The target is a DUF6673 domain-containing protein from Ruthenibacterium.

Target sequence: MATIKVLDTELELDLLDADELEKVDAALQAVEGDAQQDPALSQADNMRKQVGAVRKAFDTIFGEGTGLRVMGEKNHLGVALTAFAQLTDAVQTQRAEFERSISSIKAKYSPNRAQRRAAAKK

Starting binder sequence: MSIVLEILDTVERYIDSGSKKVRRLIEDILDYLGDILREHEDEASSEEFRRALRQYRRLVRRLRAQ

Predicted complex (target, then binder):
Amino acid sequence: MATIKVLDTELELDLLDADELEKVDAALQAVEGDAQQDPALSQADNMRKQVGAVRKAFDTIFGEGTGLRVMGEKNHLGVALTAFAQLTDAVQTQRAEFERSISSIKAKYSPNRAQRRAAAKK
Amino acid sequence: MSIVLEILDTVERYIDSGSKKVRRLIEDILDYLGDILREHEDEASSEEFRRALRQYRRLVRRLRAQ
């Protein structure tokens, strides 16, 4: 579990297992399709659609209302792109740290069950 | 126009992102900005509009070179 920062908001991201990681990746991937411009919509509605796609990713990952808390009520594409880029980078960083942590645990694992992690800092 | 310039500056900040997901969102945003700039081409001979159009064209070119 790690605290990440998007814009001015701190969020807790918990990538404990592969199913959570897949859900997070799917939510991020959906933004591309959700943000596609629709020629049947006005310019203003397309902006709302694109900003809304990013808000939805935050809501899916962190819970309803998170996108509003992070990005505010205004439909500003610059804010949305910044938030999405920061979120994507934070997820990738935490994924790499999690995989590194798992690799460290595997290297220390032994049949004798004597392990340091029960008394990690102490 | 100042909002468009802010968006373009943000696109430029992230246009070299290693993330495919970020680059795909940038493509969607640039498509949107392209439509806005085309709709206002006849109305804006201002320096601000011309700066936005130059930046937009440069960023589209840079994205396609990737």

All structures and binding effects described here are predicted by computation, and none is measured experimentally.

The first round makes the substitution K21R in the starting design, which serves as the parent until a variant improves on it. Binder K21, in helix 2, lies against L28, Q29 and F84 of the target. In silico, K21R should leave affinity about where it is. Arginine keeps L28 and F84, lets go of Q29, and reaches target D25 with a salt bridge and a hydrogen bond to its backbone. Both side chains offer a long stem with a positive tip, which may explain why they are interchangeable.

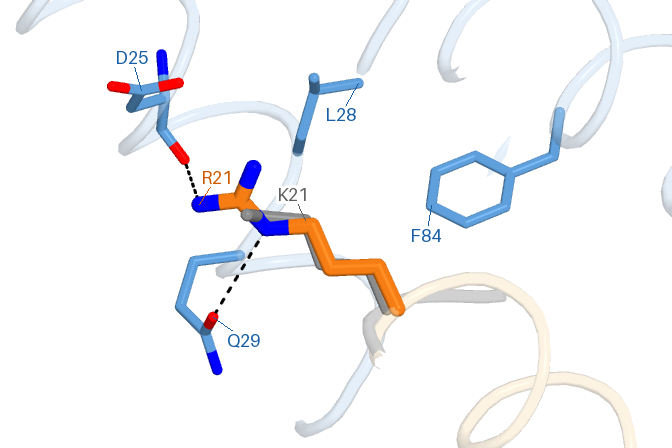
K21R with target residues D25, L28, Q29 and F84, showing the old side chain in gray, the new one in orange and the target's residues in blue. Here and below, any dashes link polar atoms that lie close in one sampled model; the text follows the consensus of the predictions, so the two can differ.

Next comes L25F. Binder L25, a turn further along helix 2, rests on a hydrophobic patch formed by target V31, L81 and F84. Incorporating L25F is predicted to make little difference to affinity. The ring keeps those partners and adds target A35, Q50, V54 and A80, while binder Y32 loses its hydrogen bond to the backbone of target Q43. There seems to be room for a larger residue, but touching more of the target need not mean better binding.

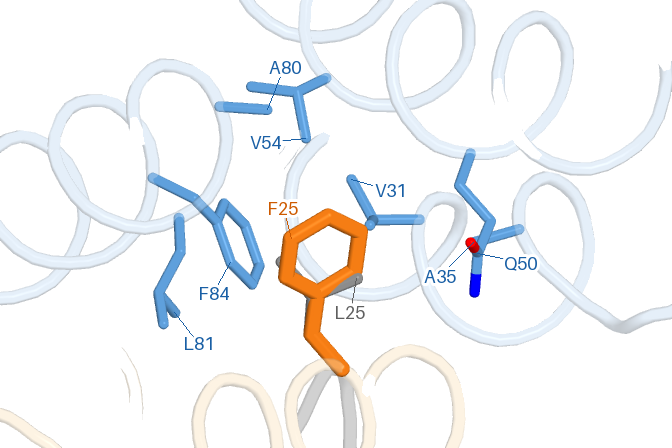
L25F with target residues V31, A35, Q50, V54, A80, L81 and F84.

E6Q moves to helix 1, where binder E6 forms a hydrogen bond with H76 in a target loop. If E6Q goes ahead, the parent is expected to be roughly matched as a binder. Glutamine only grazes H76, so the original bond probably contributes little, as is common for polar contacts that compete with water.

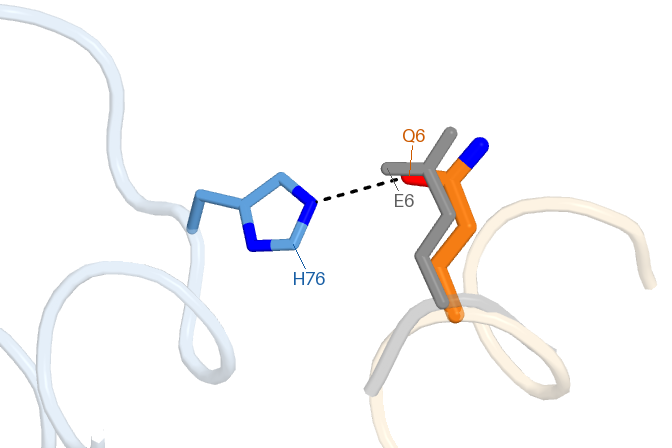
E6Q with target residue H76.

The following round tests D31Q. Binder D31, in helix 2, makes only glancing contact with Q37 in a target loop. If D31Q is made, the binder is predicted to bind worse. Glutamine is just as distant a partner for Q37, and binder Y32 loses its bond to the backbone of target Q43. That bond also disappears with L25F at no apparent cost, so the contacts do not explain the decline.

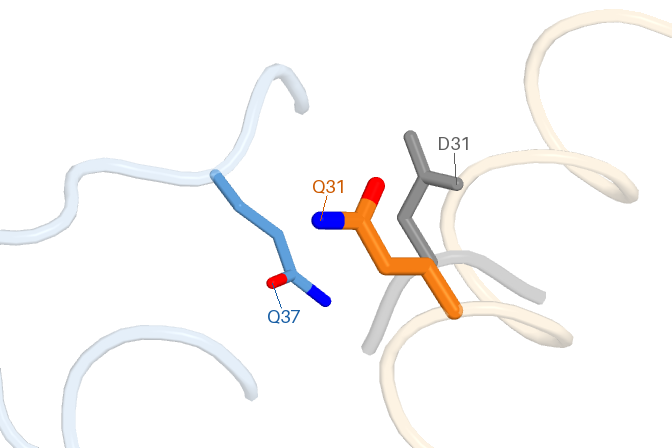
D31Q with target residue Q37.

D28N also exchanges an acid for an amide in helix 2. Binder D28 sits against target A35, and its backbone forms a hydrogen bond with target Q50. After D28N, the modelled binder holds on more tightly than the parent does. Asparagine gives up those contacts and forms a hydrogen bond to the backbone of target E32. An amide can donate to a backbone carbonyl, which a charged aspartate cannot, and removing a negative charge near E32 may help too. The D28N design becomes the parent.

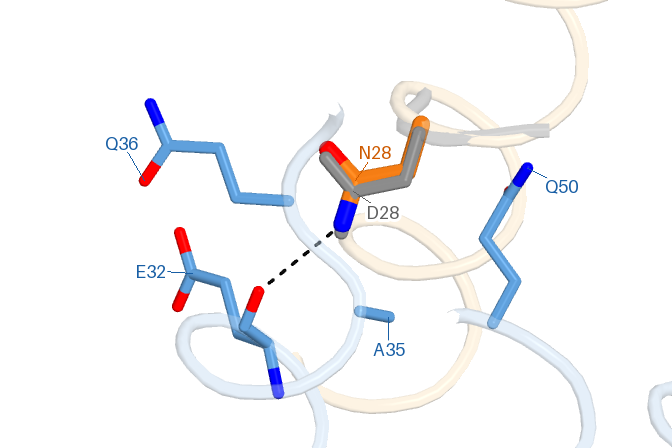
D28N with target residues E32, A35, Q36 and Q50.

S19L concerns the loop between binder helices 1 and 2, where S19 just brushes target T88. Introduce S19L and the prediction is a large decline in binding. The variant cannot be placed on the target with confidence, so its contacts cannot be read. A small polar residue may be needed to shape the turn, or leucine may crowd the target, but both explanations are conjecture.

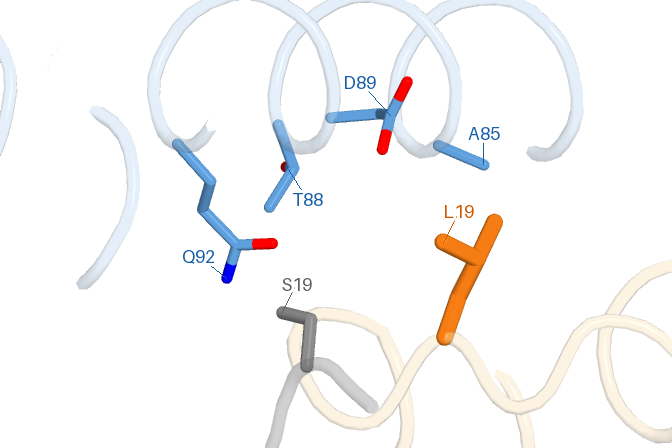
S19L, laid onto the parent's pose, with target residues A85, T88, D89 and Q92.

K21I returns to the binder lysine that lies along target L28, Q29 and F84. In silico, K21I should lower affinity sharply. Isoleucine touches the same residues, but binder L25 loses target V31 and binder N28 loses its bond to the backbone of target E32. Since arginine is tolerated, the position probably needs a flexible, positive side chain beside the target's acidic D25 and E32. A short, branched residue may also seat the helix differently.

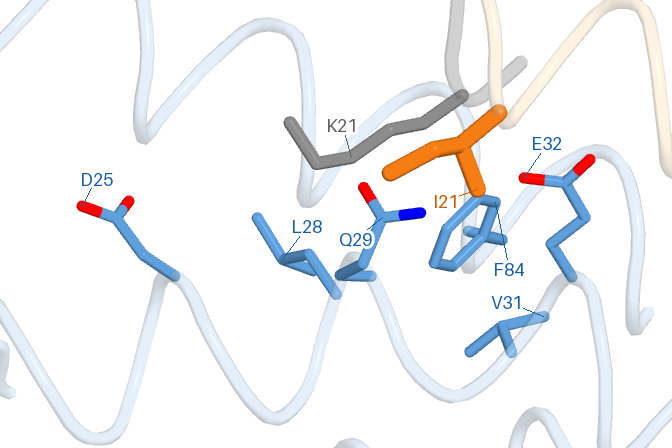
K21I with target residues D25, L28, Q29, V31, E32 and F84.

With L25A, attention goes back to the binder leucine on target V31, L81 and F84. Incorporating L25A is expected to reduce affinity greatly. No reliable arrangement of the complex emerges. Leucine and phenylalanine both serve here, so the likely problem is lost hydrophobic bulk: a methyl group cannot cover the patch.

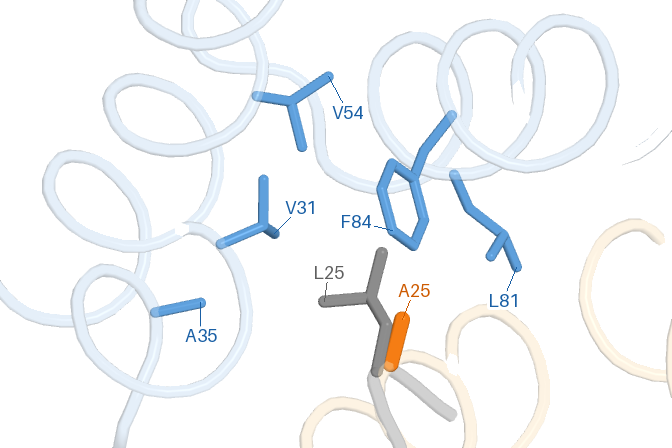
L25A with target residues V31, A35, V54, L81 and F84.

The next substitution is Y32L, in helix 2. In the parent, binder Y32 contacts target Q37, Q43, N46, M47 and L77 and forms a hydrogen bond to the backbone of Q43. If Y32L goes ahead, the parent is predicted to be outperformed as a binder. Leucine gives up that bond and L77, keeps the other partners and adds target Q50. Binder N28 now also touches target A35 and Q36 and regains the bond from its own backbone to Q50. The smaller side chain plausibly lets this stretch of helix settle more snugly. Y32L is carried forward, so the parent now has both N28 and L32.

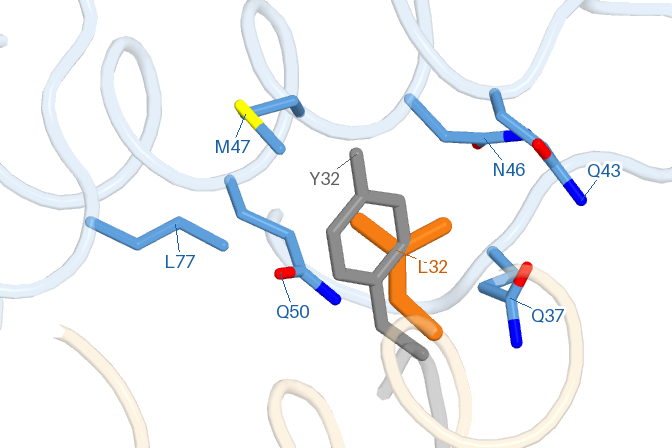
Y32L with target residues Q37, Q43, N46, M47, Q50 and L77.

T10I alters a helix 1 threonine that rests against target G78 and L81. If T10I is made, the binder should bind about equally well in the model. Isoleucine meets the same residues, while binder N28 slips away from target Q36. Both side chains branch at the beta carbon, so shape may matter more here than the hydroxyl group.

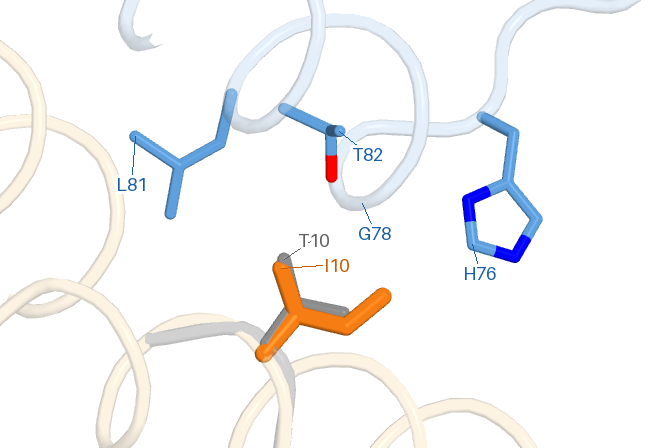
T10I with target residues H76, G78, L81 and T82.

I29D changes a helix 2 isoleucine that leans on target L77 and L81. After I29D, the binder is predicted to hold on more loosely than the parent does. Aspartate leaves both leucines and forms a hydrogen bond with target Q50. Binder L32 picks up target L77, but binder L25 loses target V31, and binder N28 loses target A35 and its bond to the E32 backbone. The new polar contact probably cannot repay the lost packing and the cost of placing a charge on a nonpolar surface.

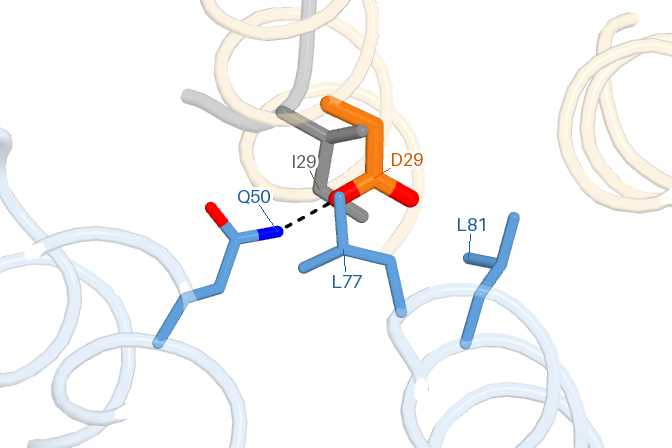
I29D with target residues Q50, L77 and L81.

Further along helix 2 comes D35Y. Binder D35 forms a hydrogen bond with target Q37, and its backbone forms another with target Q43. Introduce D35Y and the computed result is no real shift in binding. Tyrosine lies against both glutamines without those bonds, and binder L32 loses touch with Q43. Packing appears to stand in for hydrogen bonding in a roughly even trade.

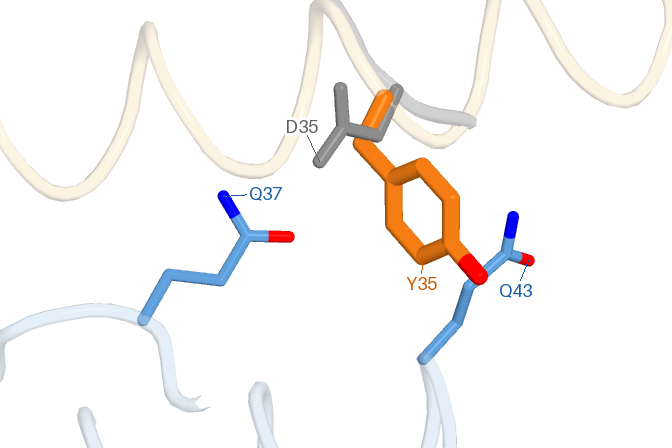
D35Y with target residues Q37 and Q43.

V22F involves the early part of helix 2, where binder V22 nestles against target F84, A85 and T88. In silico, V22F should lower affinity by a wide margin. The ring keeps these partners and adds target L81, but helix 1 suffers: binder E6, T10 and Y14 lose target H76, G78 and L81, respectively. Binder K21 also comes near target R95, another positive charge. The ring is probably too large for the site and wedges helix 1 away.

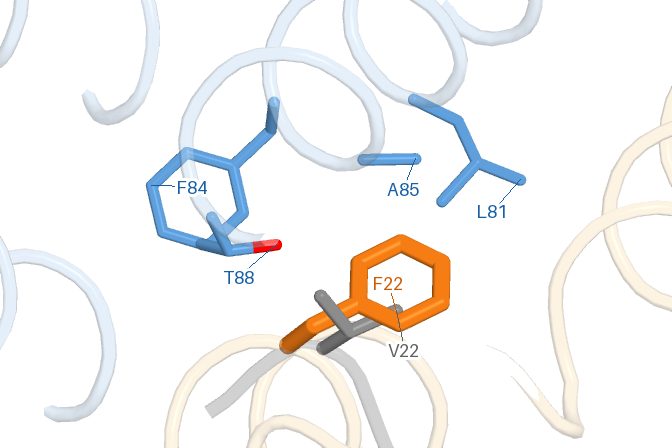
V22F with target residues L81, F84, A85 and T88.

V11K is made in helix 1, where binder V11 touches target L81. Incorporating V11K is predicted to reduce affinity severely. Lysine still reaches L81, but binder I29 no longer does. A long, charged side chain probably disturbs the hydrophobic cluster that the two binder helices form around this target leucine.

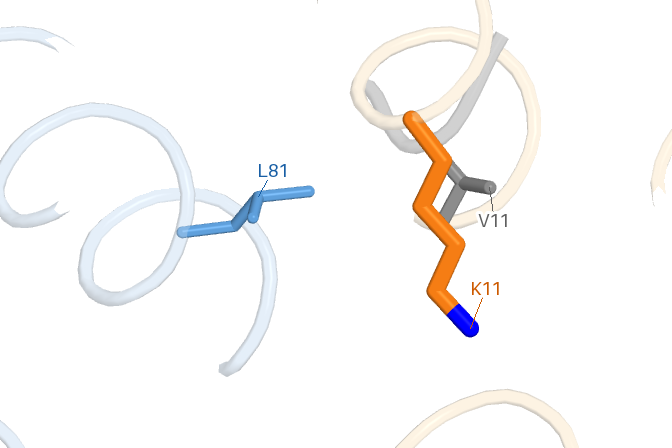
V11K with target residue L81.

V22M revisits the binder valine beside target F84, A85 and T88. If V22M goes ahead, the parent is expected to remain the better binder. Methionine gains target L81 and loses T88, and binder K21 forms a salt bridge with target D25. The penalty is clear, though smaller than with phenylalanine. This fits a cramped site, where a flexible chain adapts more easily than a rigid ring but neither fits as well as valine.

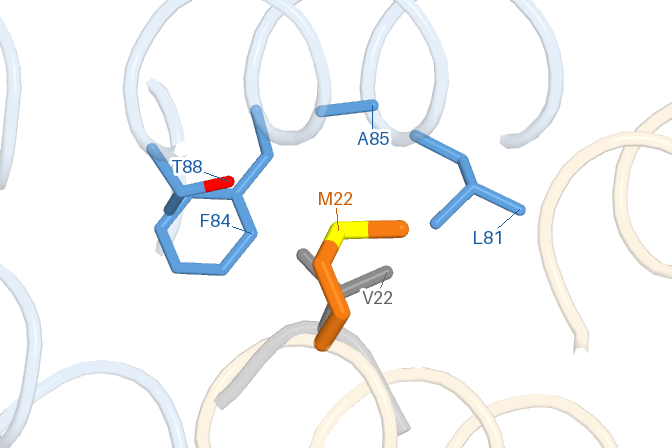
V22M with target residues L81, F84, A85 and T88.

L25F is now tried in the parent carrying N28 and L32, where binder L25 still rests on target V31, L81 and F84. If L25F is made here, the binder is predicted to bind about as well as the parent. The ring adds target A35, Q50 and V54, while binder E6 loses its bond to target H76 and binder N28 loses target Q36. In both backgrounds, wider contact at this position comes with losses elsewhere, which may cancel any gain.

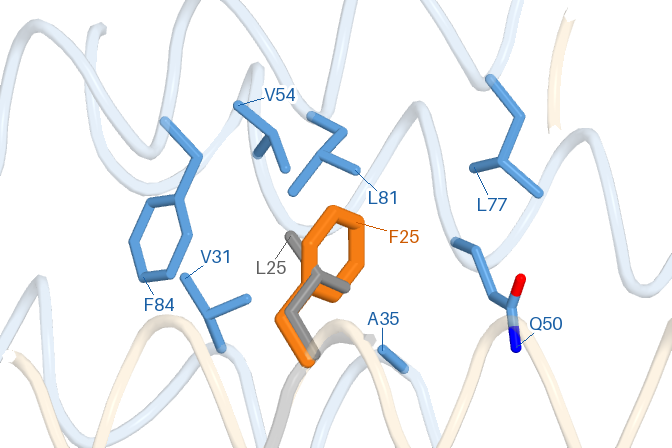
L25F with target residues V31, A35, Q50, V54, L77, L81 and F84.

The best design overall carries D28N and Y32L. It is predicted to bind far better than the starting design, and its interface is modelled with confidence.

Final binder sequence: MSIVLEILDTVERYIDSGSKKVRRLIENILDLLGDILREHEDEASSEEFRRALRQYRRLVRRLRAQ

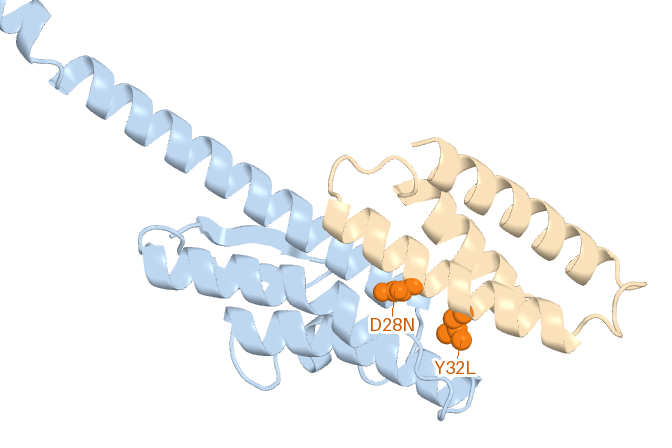
The final complex, with the target in pale blue, the binder in pale orange and the side chains that differ from the start as orange spheres.

For this target, the predictions favor a hydrophobic center built around its L77, L81 and F84. Binder position 25 needs a substantial nonpolar side chain, either leucine or phenylalanine, and position 22 does best with compact valine. Binder V11 and I29 are best kept nonpolar. The starting design's I7, Y14 and I26 complete this surface and its R24 pairs with target E32, though none of them is varied here.

Around that center, the predictions favor lysine or arginine at binder position 21, asparagine at 28 to bond with the backbone of target E32, and leucine over tyrosine at 32, against target Q43, N46, M47 and Q50. Positions 6, 10 and 35 tolerate the replacements tried, while S19 and D31 are best retained despite their faint contacts. The changes to avoid, by these predictions, are a charge at binder position 11 or 29, extra bulk at 19 or 22, a much smaller residue at 25, and a branched nonpolar residue at 21.